# Minibinder mutations at the interface with TraR

The target is the conjugal transfer protein TraR from Pseudoalteromonas.

Target sequence: MFPSLNIGHNKSQFKANTGRFMSILTHDFEQQVSQALADARRQLLAKLQQASQVHERRLHAKLTNEPESDWVALLSEHLGPEYKDLIIRLERLEATQCQFDLGLFGFCSDCEEPIEPHRLEKDVTTQRCARCDSISRAQLNGHK

Starting minibinder: MRRRKLTPRSRRRIIRIIRRAKRQGTAEALEPYIRYFFGPEAARAAAALYENYNLDELARLERDDDPDELFELLAA

Co-folded model of the target and the binder:
Amino acid sequence: MFPSLNIGHNKSQFKANTGRFMSILTHDFEQQVSQALADARRQLLAKLQQASQVHERRLHAKLTNEPESDWVALLSEHLGPEYKDLIIRLERLEATQCQFDLGLFGFCSDCEEPIEPHRLEKDVTTQRCARCDSISRAQLNGHK
Amino acid sequence: MRRRKLTPRSRRRIIRIIRRAKRQGTAEALEPYIRYFFGPEAARAAAALYENYNLDELARLERDDDPDELFELLAA
Repeated sequence: MFPSLNIGHNKSQFKANTGRFMSILTHDFEQQVSQALADARRQLLAKLQQASQVHERRLHAKLTNEPESDWVALLSEHLGPEYKDLIIRLERLEATQCQFDLGLFGFCSDCEEPIEPHRLEKDVTTQRCARCDSISRAQLNGHK
Repeated sequence: MRRRKLTPRSRRRIIRIIRRAKRQGTAEALEPYIRYFFGPEAARAAAALYENYNLDELARLERDDDPDELFELLAA
């Protein structure tokens, strides 16, 4: 059981030391992403290893000989739609990890403005601010 | 079927990200990030710019309204 955290309690931490507070908050999110990515990879390998079809077991063996960074491309190339949701989740987690490595976490991928903290708290892989997300959803849904 | 060229805004954003990666020494994250958000052509261009340009040169390229022909060629 993971402990519950009340990190948002201390708003005064945004004063003269805002950079330090943002670094601490970002580190907590980075640990969540790192763990989620490791878990998703483990789930993928287990699913492939236990699959009844030969091509999936072959892919399992191939992945163990490839860098983890190459896995999404190999999976997308060789697996059918039953793996689509897992592949999408891996892509989002890897992109988010890259954002942390580059110091770009928390910025909207479309407009470069900060993503609202409550959106990141709900889903650490959030890549759009509310405004850009609303525009994107309207384009997908509103033309029907 | 022809892929669309990067906009000037996106090119400047990519250059800022390259400069960040060079300053931080985080080269391993650069190419996957650019590939995910900007596509594989942009990722190849970013890798080449990372290897061949220093921080001062990248800063000049970021401010240039007439981007380097090399960047456009590598991004195409």

All structures and changes in binding described here are computational predictions, and none has been confirmed by measurement.

## The helix 1 and helix 2 contacts

R20K/Y36L ranks lower than the starting design. Originally, binder R20 in helix 1 lies against target L102 and L104 and hydrogen-bonds to the L102 backbone. Binder Y36 in helix 2 meets target E91 and A95 and hydrogen-bonds to Q127. Leucine cannot make that bond, but the variant has no reliable pose from which to assign a cause.

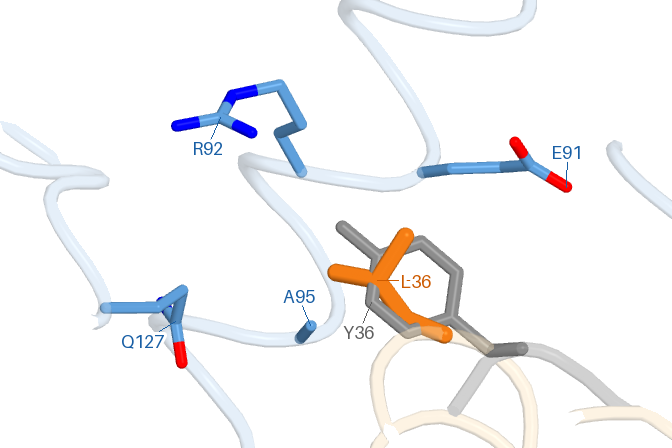
Y36L near target E91, R92, A95 and Q127, with the old side chain gray, the new one orange and target residues blue. Dashes in these pictures mark polar contacts in a single prediction; only those that persist from model to model count as bonds in the text.

A29R is predicted to weaken binding greatly. The helix 2 alanine sits against target C98, D101 and L102, and with arginine the complex cannot be modelled reliably. This lone mutation suggests too little room for a long side chain, even with an aspartate nearby.

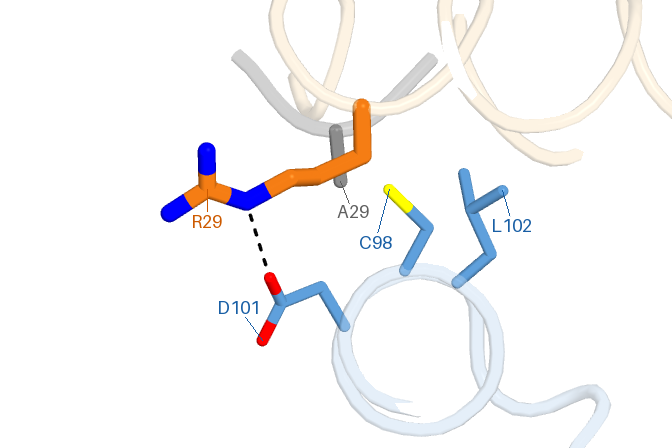
A29R with target C98, D101 and L102.

The calculation disfavors R9S/R20N/Y33L. In helix 1, S9 gives up a marginal contact, while the shorter N20 loses the backbone hydrogen bond and only grazes target L102 and L104. In helix 2, L33 keeps target C98, Q99 and L102 but exchanges L104 for A95. Reduced coverage of the target leucines may be the cost.

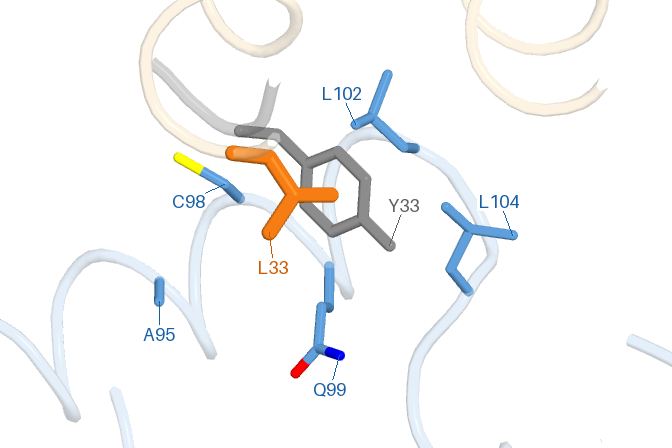
Y33L with target A95, C98, Q99, L102 and L104.

T26Y/Y36F is a poorer predicted binder. The enlarged loop residue Y26 reaches target C98, D101 and L102, hydrogen-bonding to D101. Without a hydroxyl, however, F36 loses the bond to target Q127, along with the E91 contact. Binder A29 and P32 also lose some packing, so the loop's gains may come at their expense.

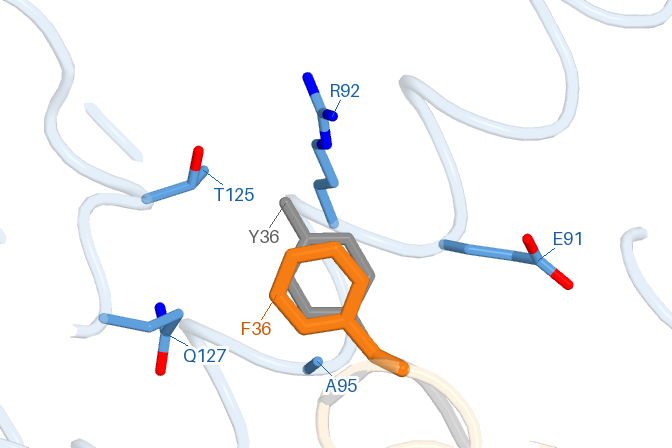
Y36F near target E91, A95 and Q127, with the old binder laid onto the new pose.

A21I/Y36Q ranks far lower. Isoleucine adds bulk in helix 1 where alanine just brushes target L102, and glutamine removes the ring lying over target E91 and A95. With no dependable pose, crowding and lost packing both remain possible causes.

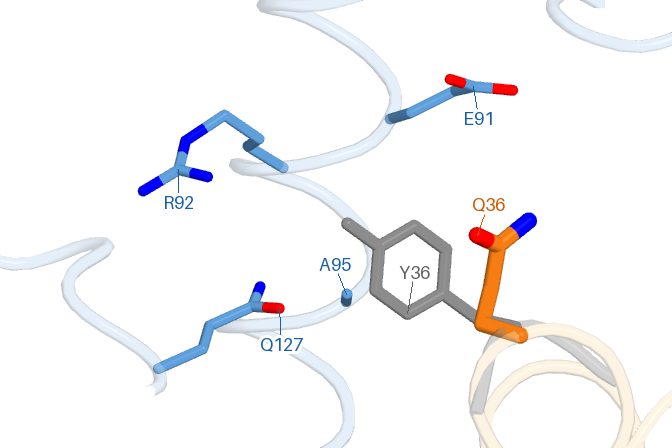
Y36Q near target E91, R92, A95 and Q127, with the variant laid onto the earlier design's pose.

R11I/I15A/R20H is predicted to impair binding. Helix 1 positions 11 and 15 make no lasting target contact before or after. H20 keeps target L104 but loses L102, while binder Y36 and F37 lose packing against target Q127 and Q99, respectively. The loss could arise at the interface or within the binder's own fold.

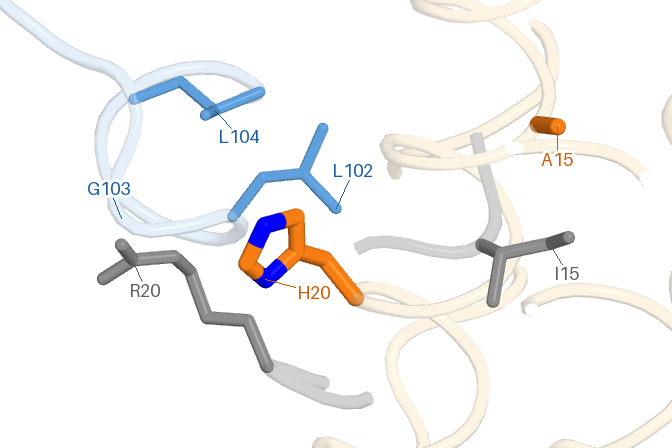
R20H and I15A, shown with target L102, G103 and L104.

## The edge around target D101

Q24H/A29E is strongly disfavored by the calculation. Binder Q24, in helix 1, only skims target D101 and L102, and the variant yields no trustworthy pose. Glutamate at 29 would bring both bulk and negative charge beside target D101, a plausible penalty, although H24 may contribute.

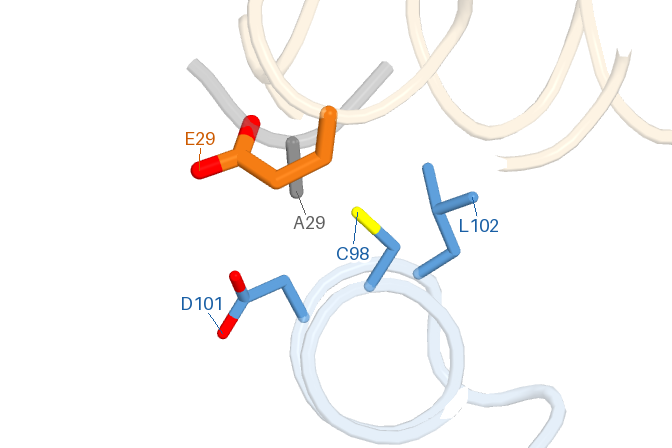
A29E with target C98, D101 and L102.

Q24R ranks higher and becomes the running best. The longer arginine hydrogen-bonds to the backbone of target D101 and rests against L102. This firmer contact apparently outweighs the loss of binder R20's bond to the L102 backbone and of binder F37's contact with target Q99.

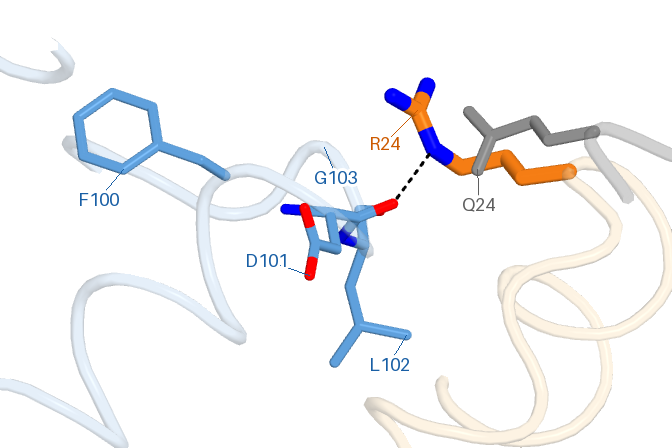
Q24R with target F100, D101, L102 and G103.

On this new background, R20A/T26I is a much poorer predicted binder. R20 covers target L102 and L104 and now bonds to the G103 backbone, while loop residue T26 bonds to the backbone of target D101. Neither replacement has a side chain able to hydrogen-bond, but the pose is too uncertain to separate their effects.

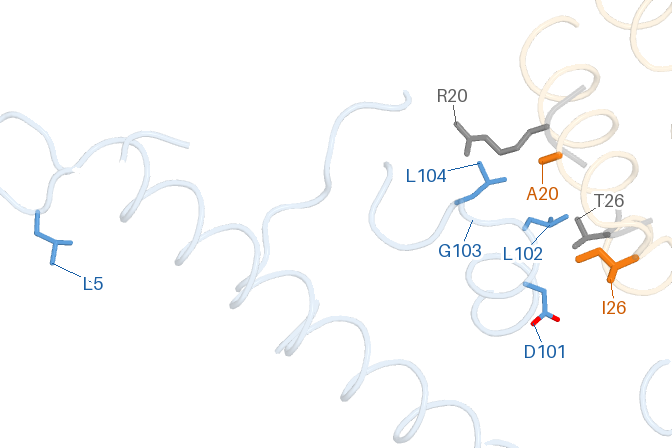
T26I and R20A near target D101, L102, G103 and L104.

R16H/R24K is predicted to impair binding severely. In helix 1, H16 loses the salt bridge to target E112. K24 touches target L102 and G103 but lacks the bond to the D101 backbone, and binder R20 slips off L102. Shorter reach at both mutated positions may explain the drop.

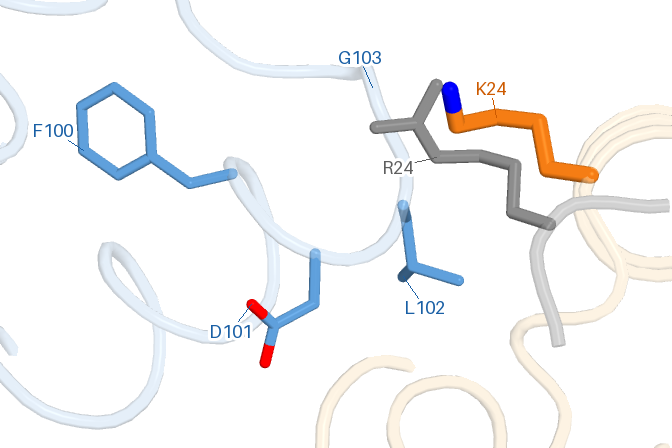
R24K with target F100, D101, L102 and G103.

## The periphery and target C98

R4Q/P32A leaves the ranking about the same. Loop residue 4, previously without a stable contact, gains a hydrogen bond to the backbone of target S109. In helix 2, alanine retains little of proline's packing against target C98. The effects may be small or may cancel, and neither mutation is kept.

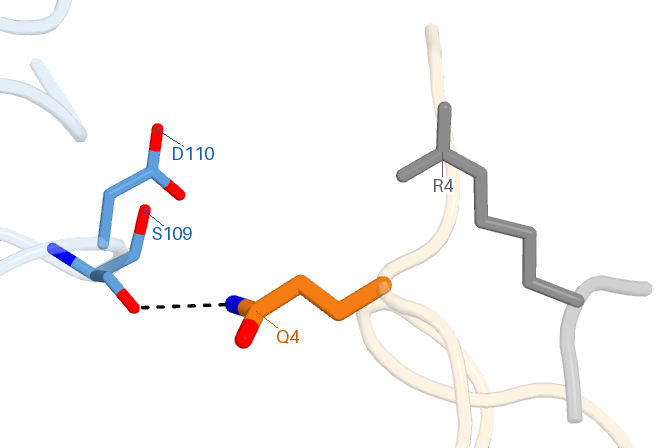
R4Q near target S109 and D110, with the old binder laid onto the new pose.

E28K/P32I is predicted to strengthen binding, and both helix 2 mutations join the running best. Where glutamate made no lasting contact, K28 meets target S69 and forms a salt bridge with D70. I32 keeps target C98 and adds E94. Complementary charge and a larger nonpolar surface could each help.

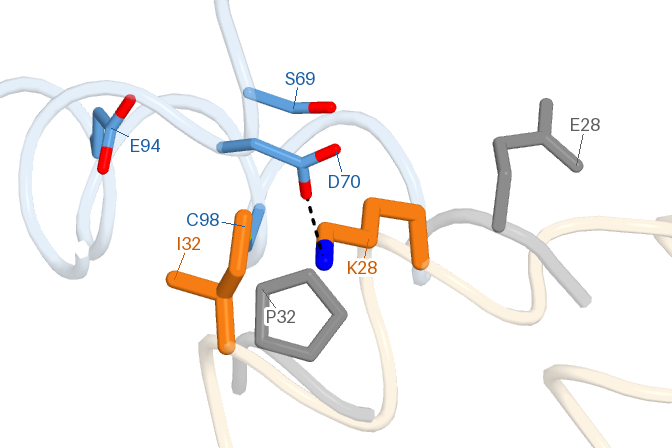
P32I and E28K with target S69, D70, E94 and C98.

## The L102 and L104 patch and its flanks

R20A/R24N ranks about level with the running best and is not retained. A20 loses target L104 and the bond to the L102 backbone, but N24 now bonds to that backbone instead of D101's, perhaps compensating. R20 is therefore dispensable here, which points to T26I or the different background in the earlier R20A/T26I result.

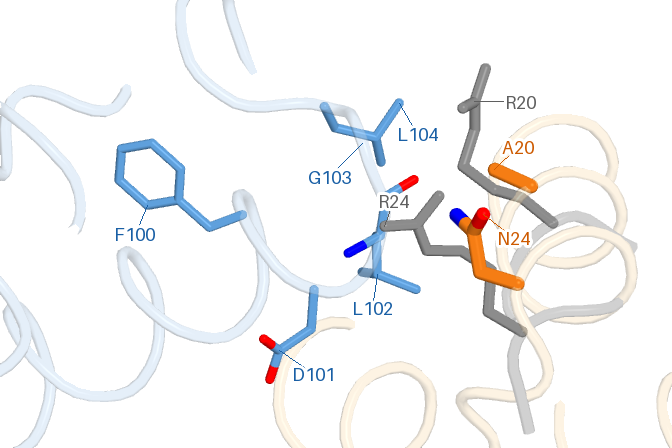
R24N and R20A near target D101, L102, G103 and L104.

A21S makes essentially no difference to predicted binding and is not kept. Serine, like alanine, only brushes target L102, so this helix 1 position appears to accept either small side chain.

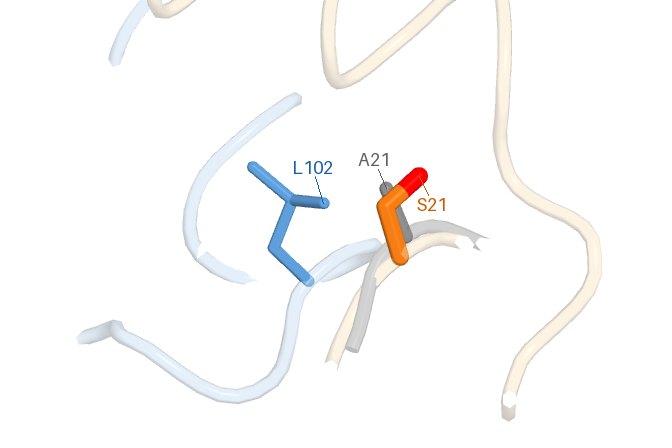
A21S beside target L102.

The calculation is roughly indifferent to R16S/A29S/F37S, and the running best stands. S16 forfeits the salt bridge to target E112, while S29 stays on target C98 and trades L102 for a hydrogen bond to D101. In helix 2, residue 37 stops packing against target S109 and Q127 but gains a backbone hydrogen bond to R128. Binder Y33 also bonds to target S109, so new polar contacts may offset the losses.

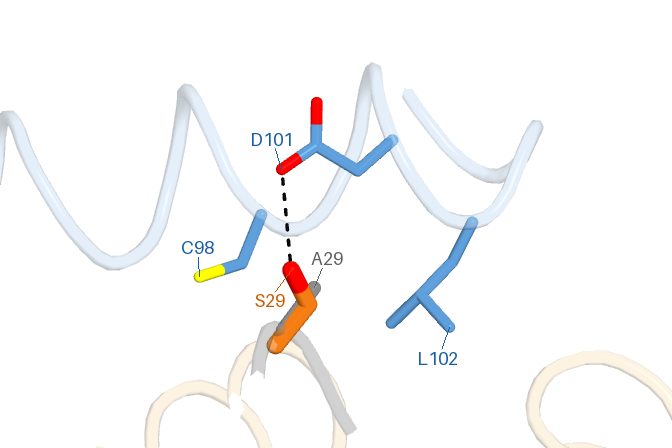
A29S with target C98, D101 and L102.

R19V/R20H is a better predicted binder and is carried forward. Helix 1 position 19 has no stable target contact as either residue. H20 keeps target L104 but gives up L102, and binder Y33 loses L104, so the contacts do not explain the gain. R20H also appeared in a lower-ranked design, suggesting that its value depends on the accompanying residues.

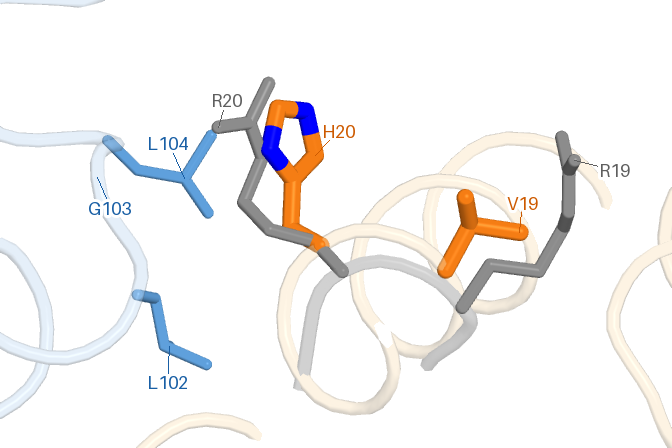
R20H and R19V, shown with target L102, G103 and L104.

## Helix 2 against target A95 and S109

A29V/Y36W ranks far below the running best. V29 keeps target C98, D101 and L102, W36 adds target R92 to E91 and A95, and binder T26 loses its packing against D101. These modest shifts do not account for so large a drop, though the bulkier side chains may fit poorly.

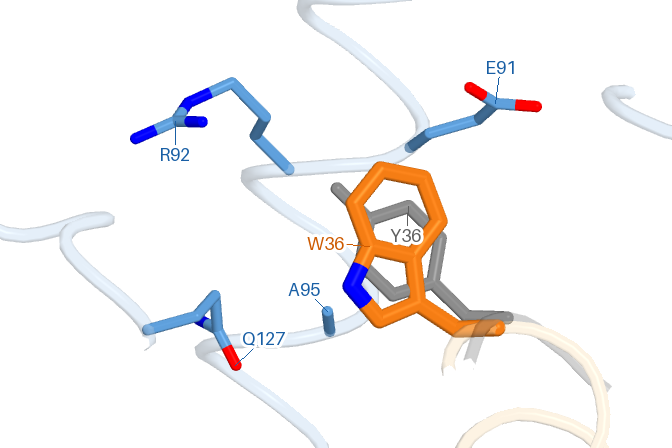
Y36W with target E91, R92, A95 and Q127.

F37L/A59I/D65G is favored by the calculation and becomes the running best. L37 keeps target S109 but releases Q127, while position 59 in helix 4 and loop position 65 make no lasting target contact. Binder Y33 gains packing against target A95, and binder R16 against target E112, although binder R4 approaches the like-charged target R128. The smaller leucine may let the helices settle, but the distant mutations could also matter.

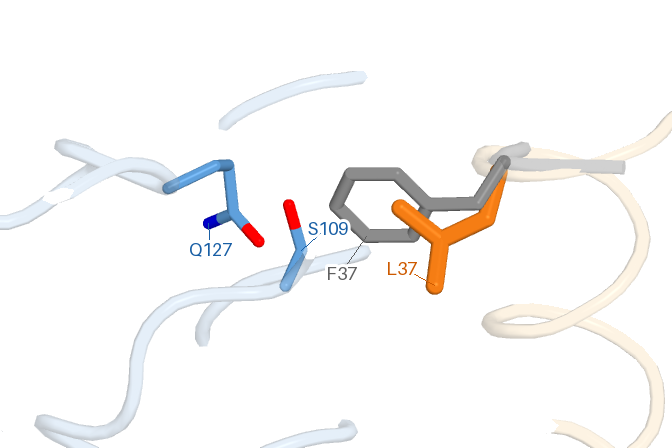
F37L with target S109 and Q127.

## What the predictions favor

This last design is the best overall. It carries R19V/R20H/Q24R/E28K/P32I/F37L/A59I/D65G, has a confidently modelled interface and ranks far above the start.

Final minibinder: MRRRKLTPRSRRRIIRIIVHAKRRGTAKALEIYIRYLFGPEAARAAAALYENYNLDELIRLERDGDPDELFELLAA

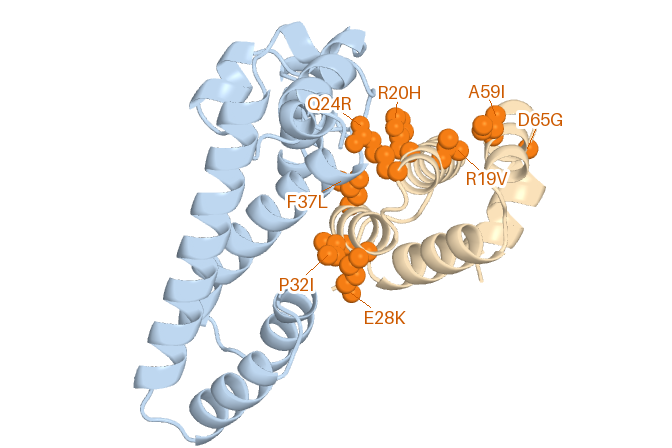
The final complex, with the target pale blue, the binder pale orange and side chains that differ from the start as orange spheres.

The predictions favor nonpolar packing across target A95, C98, L102 and L104, supplied by binder I17, A29, I32, Y33 and Y36, with H20 on L104 and L37 on S109. Y33 also hydrogen-bonds to target Q99 and Q127. Around this center, they favor positive residues facing target acids: R13 and R16 at E112, and K28 at D70, although the R16 bridge can be lost without penalty in some combinations. Arginine at binder position 24, beside target D101 and L102, is the only gain isolated by a single mutation.

Binder position 29 is best kept small: serine is tolerated, whereas every design with arginine, glutamate or valine there ranks far lower. The predictions also argue against replacing binder T26 or Y36, since all such designs rank lower, though each carries another mutation. Binder position 20 depends on context and need not be arginine.